A methionine lay amid the binding site on the target, a bacterial RNA polymerase sigma factor, sharing a largely helical surface with a tyrosine and several arginines. The binder was an 82-residue helical miniprotein. Every structure and outcome here comes from prediction, with no experimental measurement of binding.

Target sequence: MESFERTVMPLLDDAYTLARHLVHDEHDAQDVVQEVYLRAWRHYASFRGGDARPWLLTIVRNCCYTMRRSTRASRDTIEYVDEEHGVPSGGQQSADAGALADSNRAELRRALDQLAPEFREAIVLRELQDLSYKEIARVTGAPIGTVMSRLARARRQLQQALGLGAGEKS

Starting binder sequence: MLSIEELKKKFKEEMYFALSDANDGGPPDLEIADEVFDGLSEMDIEDWKKMFEDFIGEDVTDEEARELIEFWKELREKAREQ

Co-folded model of the target and the binder:
Amino acid sequence: MESFERTVMPLLDDAYTLARHLVHDEHDAQDVVQEVYLRAWRHYASFRGGDARPWLLTIVRNCCYTMRRSTRASRDTIEYVDEEHGVPSGGQQSADAGALADSNRAELRRALDQLAPEFREAIVLRELQDLSYKEIARVTGAPIGTVMSRLARARRQLQQALGLGAGEKS
Amino acid sequence: MLSIEELKKKFKEEMYFALSDANDGGPPDLEIADEVFDGLSEMDIEDWKKMFEDFIGEDVTDEEARELIEFWKELREKAREQ
Repeated sequence: MESFERTVMPLLDDAYTLARHLVHDEHDAQDVVQEVYLRAWRHYASFRGGDARPWLLTIVRNCCYTMRRSTRASRDTIEYVDEEHGVPSGGQQSADAGALADSNRAELRRALDQLAPEFREAIVLRELQDLSYKEIARVTGAPIGTVMSRLARARRQLQQALGLGAGEKS
Repeated sequence: MLSIEELKKKFKEEMYFALSDANDGGPPDLEIADEVFDGLSEMDIEDWKKMFEDFIGEDVTDEEARELIEFWKELREKAREQ
């Protein structure tokens, strides 16, 4: 029998990743993961086996939603616009390749942050956490048709924001 | 502004992609297709419109949504024949 620790510890990075995309603040995400650990421990006896990852991510989502509802005045406004990403002139030939890669990651993160929460949640669960459509429906409580249409919109919006125009896989 | 025939084509393409993606890039998952249709049965026209608009990426009128619903029923019947 798998112990709670052996089941959950490998999933904490996945838990943090989802929380970080749902709450926007690193400290809040760490707080969510701590609460998730406690709730998962409390409910582990009720877990019927199978893949613990969707089970744990359901707890993550619920904790994030509770936190957002508790602040009810919390609205995602543009926090600030940082006009640069510190372009050092040092380095040699490799600095250009590193700066381009950092720019691409920042652009992807901005595109994800511009999605409405339900669409961002869906695409993160599908593309970063590799959940099936049925698992996403279970985690979010949404009908599977809603999951499918949310993913379709999320992919379209990411493609537009990133200027790809031809992304087949998403 | 898309014609109804263009809306039907776009919806079919997006639904086919979504059902294939739900099967990890394999053939469209017909069990999921039936589950989606059953869940949307008898829904209010506004709920249908939202789903079509999310799939197609274009606004649709009430009449266009009704035509897309009938189109989907036809696609479902053809899939059952195979």

Initially, binder L19 and F55 rested against that methionine, target M148, while binder D21 paired with target R126 and R155. Each step mutated the best design so far, called the reference, and was compared with it.

## Step 1: A18S

A18S, in binder helix 1, was predicted to strengthen binding. Alanine had only grazed target Y133 and M148, whereas serine settled against M148, suggesting a closer fit for the slightly larger side chain. Binder E35 also gained a salt bridge to target K134, and binder D54 reached target F119. S18 was carried forward.

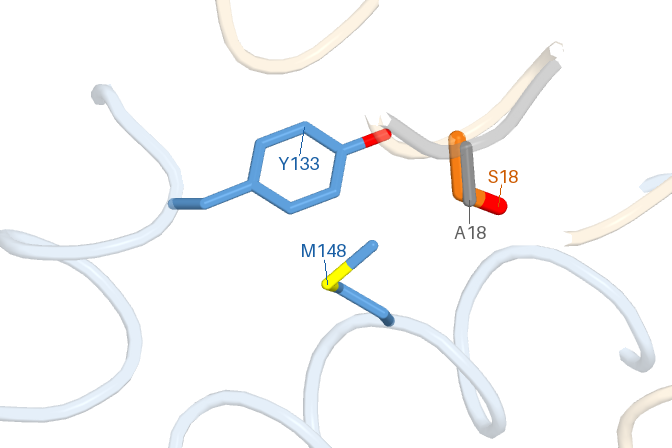
A18S near target Y133 and M148, with the old side chain gray, the new one orange and target residues blue. Dashes in these pictures mark polar contacts in a single prediction; only those that persist from model to model count as bonds in the text.

## Step 2: F55K

F55K, in helix 3, was computed to be strongly unfavorable. Phenylalanine had covered target M148, S149 and A152, with a backbone hydrogen bond to R156. The lysine variant could not be placed reliably on the target, probably because a charged side chain suited this largely nonpolar patch poorly.

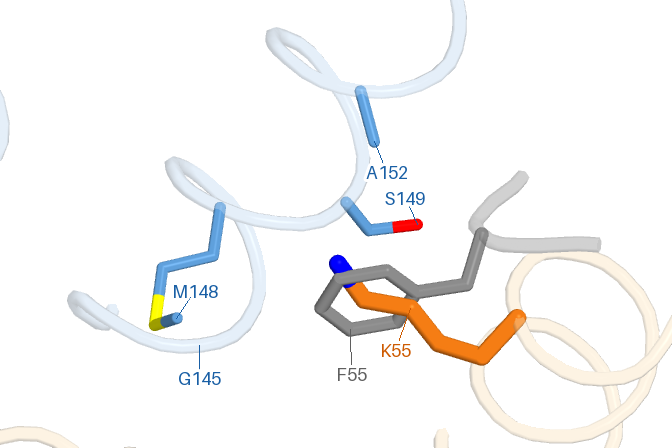
F55K near target G145, M148, S149 and A152.

## Step 3: G39Q

In helix 2, G39Q was predicted to strengthen binding. Glycine had made no lasting contact. Glutamine lay against target P143 and G145 and hydrogen-bonded to T146 and the G145 backbone, its length and amide apparently suiting these accessible polar groups. This variant became the reference.

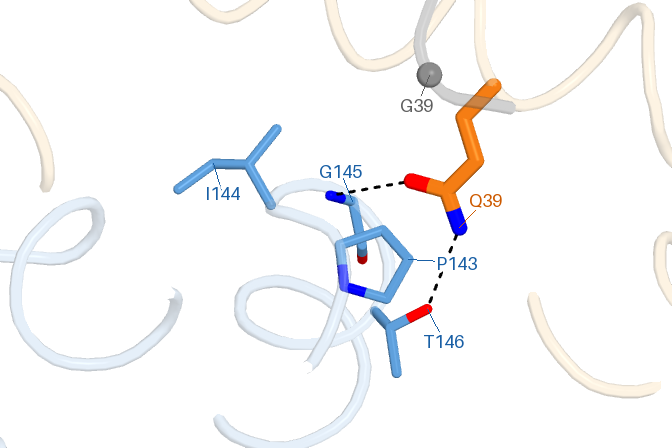
G39Q near target P143, I144, G145 and T146.

## Step 4: L19F, A22I and E35S

Together, L19F, A22I and E35S were predicted to weaken binding sharply. In helix 1, F19 still met target M148, and I22 added M148 to its contact with Y133. In helix 2, S35 lost the glutamate's contacts with target K134 and I144. Binder D24 also lost its salt bridge to target R126. Crowding around M148 or the shorter side chain at 35 could have contributed.

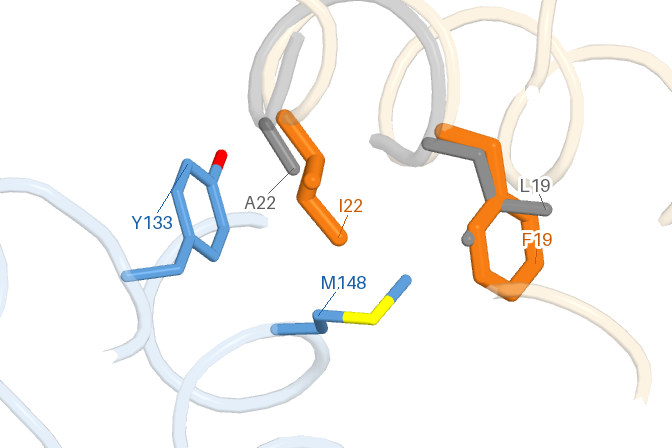
A22I and L19F near target Y133 and M148.

## Step 5: S18M, D21L and Q39G

The combination of S18M, D21L and Q39G was computed to be highly unfavorable and gave no dependable binding arrangement. Leucine could not reproduce the bonds of D21 to target R126, R155 and Y133, glycine undid the mutation of step 3, and methionine added bulk near target M148. Their separate effects were unresolved.

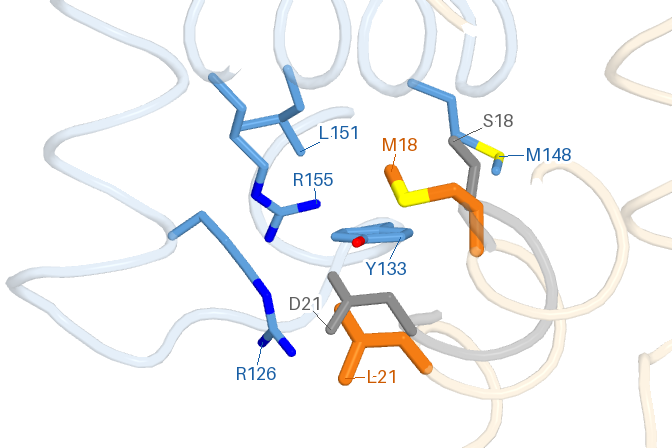
D21L and S18M near target R126, Y133, M148, L151 and R155.

## Step 6: D54N

D54N, in helix 3, left predicted binding essentially unchanged. A hydrogen bond replaced the salt bridge to target R153, while packing against S149 and R153 and the backbone bond to R156 persisted. A neutral amide thus seemed an adequate substitute for the charge. The reference kept D54.

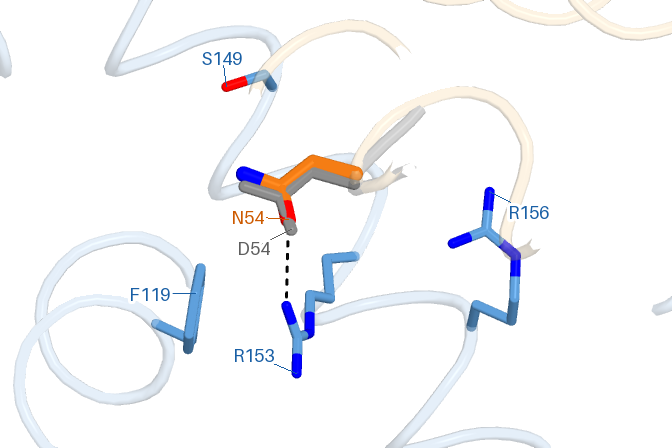
D54N near target F119, S149, R153 and R156.

## Step 7: L7K, L40M and D54N

L7K, L40M and D54N were jointly computed to be favorable. Neither position 7 in helix 1 nor position 40 in helix 2 held a stable target contact before or after. N54 hydrogen-bonded to target S149 as well as R153 and touched F119. Because D54N alone had been neutral, the gain could not be assigned to it. All three mutations were retained.

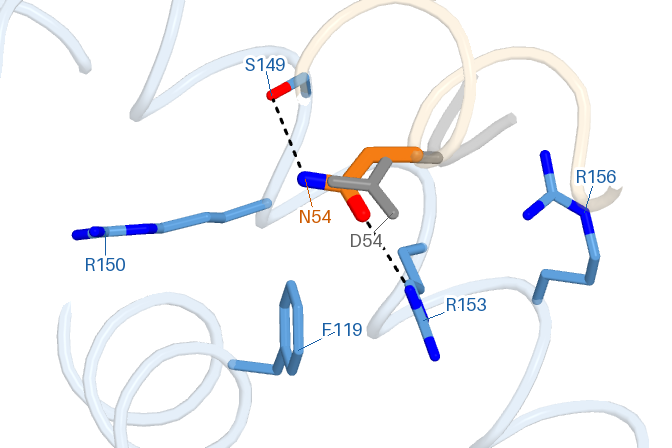
D54N near target F119, S149, R150, R153 and R156.

## Step 8: D24W

D24W, in the loop after helix 1, was predicted to weaken binding severely. Aspartate had formed a salt bridge with target R126, and with tryptophan the complex could not be modelled confidently. Besides removing the charge, the large ring may have disturbed the loop.

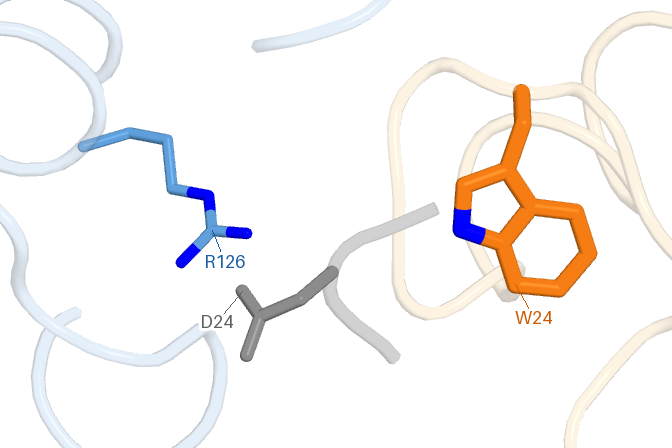
D24W near target R126, with the variant laid onto the earlier design's pose.

## Step 9: D21T

D21T, in helix 1, was computed to be very unfavorable. Threonine kept the backbone hydrogen bond to target R126 but lost the salt bridges to R126 and R155 and the contacts with Y133. A new backbone bond from binder S18 to Y133 evidently did not compensate, and the salt bridge of binder D24 also disappeared.

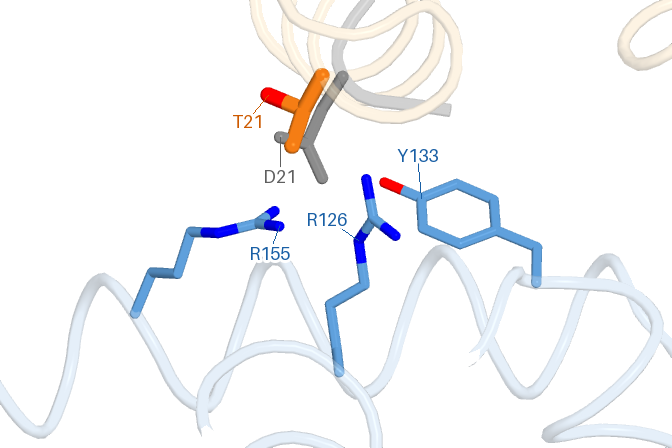
D21T near target R126, Y133 and R155.

## Step 10: D21Q

D21Q was also predicted to weaken binding greatly. Glutamine hydrogen-bonded to target R126 and lay against Y133, but could form no salt bridges. Both neutral replacements had removed a possible repulsion from target E127, so pairing with the arginines appeared to matter much more. D21 was kept.

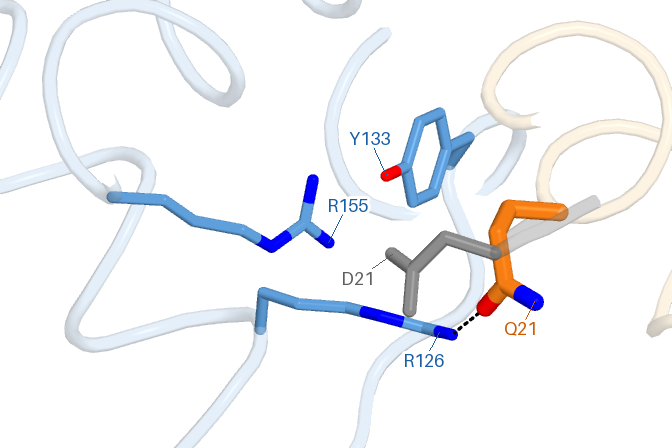
D21Q near target R126, Y133 and R155.

## Step 11: I32V and E35L

In helix 2, I32V with E35L was computed to be unfavorable. Valine, like isoleucine, only brushed target K134, I144 and M148. Leucine exchanged the salt bridge to K134 for contact with I144. That may have been a poor trade, although the smaller residue at 32 could also have contributed.

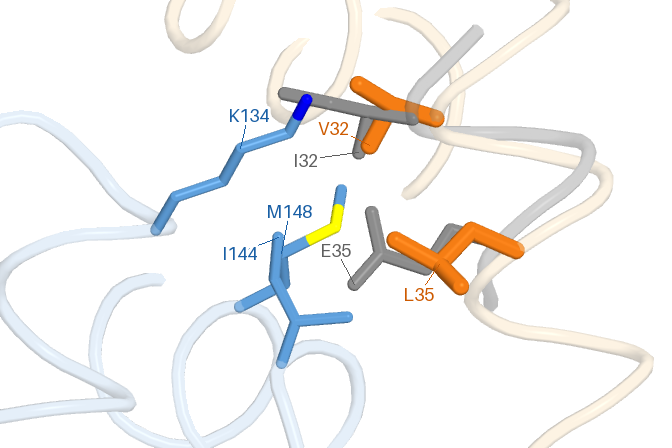
E35L and I32V near target K134, I144 and M148.

## Step 12: F17H, D21M and F55H

F17H, D21M and F55H together were predicted to weaken binding drastically, and no trustworthy complex emerged. The mutations replaced the ring that lay along target R155, the carboxylate that paired with R126 and R155, and the ring over M148 and A152. The result agreed with earlier losses at binder positions 21 and 55 but did not isolate the role of F17.

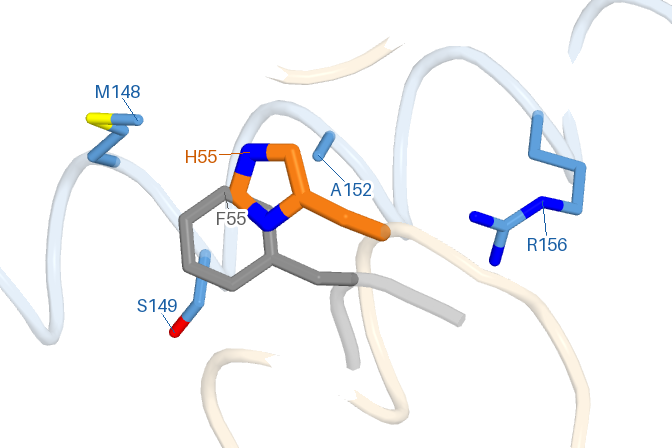
F55H near target M148, S149, A152 and R156.

## Step 13: I32V, E35L and D47S

Combining I32V and E35L with D47S was computed to be unfavorable. V32 and L35 both met target I144, but the salt bridge to K134 was again absent, and binder N54 lost contact with target F119. Position 47, in helix 3, engaged the target in neither form, and the outcome resembled step 11.

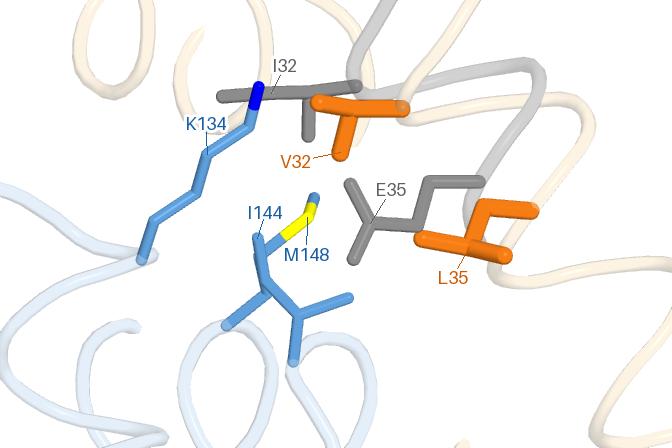
I32V and E35L near target K134, I144 and M148.

## Step 14: K10M, D24E and I56K

A large weakening of binding was predicted for K10M, D24E and I56K. M10, in helix 1, removed a positive charge near target R156, but K56, in helix 3, introduced another. E24 kept its charge yet no longer paired with target R126, and binder N54 lost its hold on target R153. An altered loop or a displaced helix 3 might have been responsible.

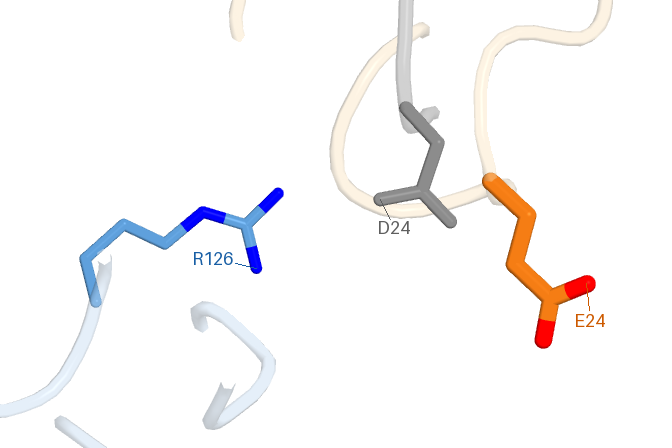
D24E near target R126.

## Step 15: A22I

A22I alone was computed to be roughly neutral and was not adopted. Isoleucine kept the contact with target Y133 and added M148, while binder D24 and E35 lost their salt bridges. The extra packing may have offset those losses. This result suggested that A22I was not the sole cause of the decline in step 4.

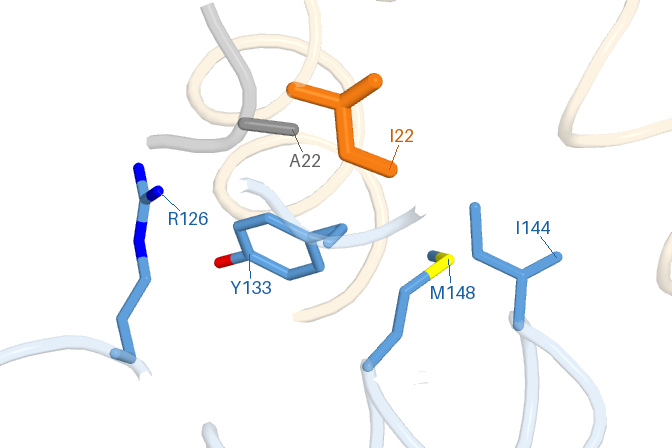
A22I near target R126, Y133, I144 and M148.

## Step 16: E14D

E14D, in helix 1, was predicted to weaken binding. Glutamate had only skimmed target A152 and R156, whereas aspartate formed a salt bridge with R156, so the contacts did not explain the outcome. The lower helix propensity of aspartate was one possible cause.

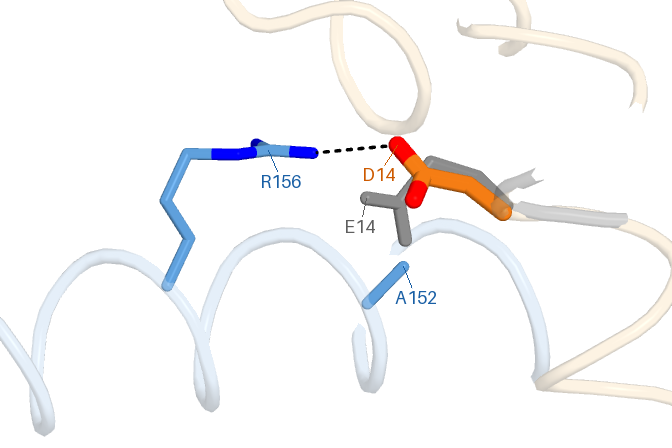
E14D near target A152 and R156.

## Step 17: I32F and E77K

I32F with E77K was computed to be favorable, and both were kept. Phenylalanine lay against target K134 and I144, which isoleucine had scarcely reached. Binder M15 gained contact with target M148 and binder M43 with target P143, although binder D24 lost its salt bridge. Position 77, in helix 4, stayed clear of the target. Fuller packing by the ring was a plausible explanation, but neither mutation was tested alone.

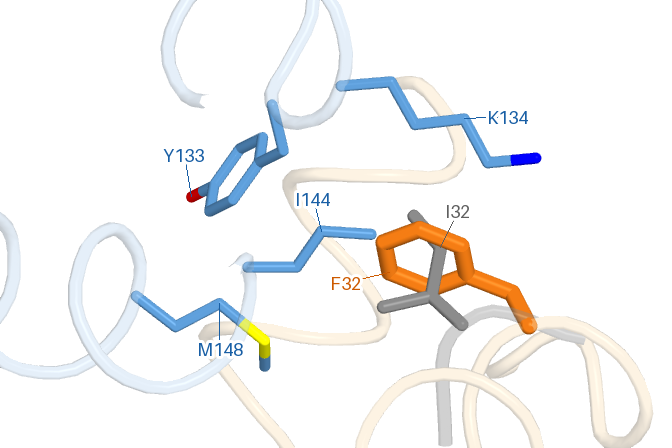
I32F near target Y133, K134, I144 and M148.

## The resulting design

The best design overall came from step 17 and carried L7K, A18S, I32F, G39Q, L40M, D54N and E77K. It had a confidently modelled interface and was predicted to bind far more strongly than the starting design.

Final binder sequence: MLSIEEKKKKFKEEMYFSLSDANDGGPPDLEFADEVFDQMSEMDIEDWKKMFENFIGEDVTDEEARELIEFWKELRKKAREQ

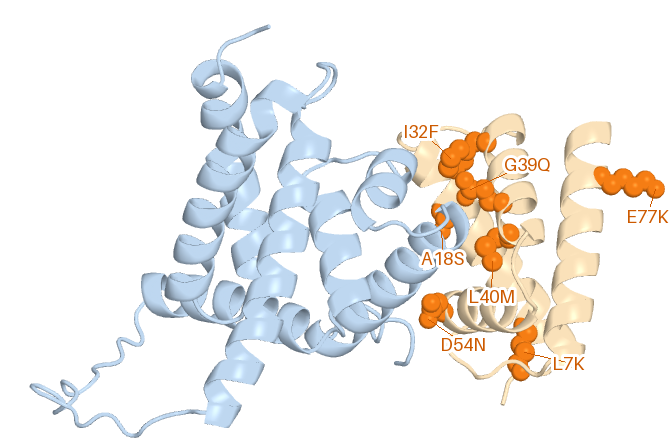
The final complex, with the target pale blue, the binder pale orange and side chains that differ from the start as orange spheres.

## What the predictions favored

The clearest preferences were for aspartate at binder position 21, paired with target R126 and R155, and phenylalanine at 55, covering target M148 and A152. Serine at 18 was favored beside M148, which binder M15, L19 and V36 also flanked. Glutamine at 39 suited the target stretch from P143 to T146, bonding to the I144 backbone in the final model. Position 54 accepted aspartate or asparagine against target R153. Grouped mutations gave less certain support to an aromatic ring at 32 and glutamate at 35, near target K134 and I144.

The predictions argued against neutralizing binder position 21, placing lysine at 55, shortening E14 to aspartate or putting tryptophan at 24. Aspartate remained the safest choice at 24, even though its salt bridge was dispensable. An added contact did not by itself ensure stronger predicted binding, as positions 14 and 22 showed.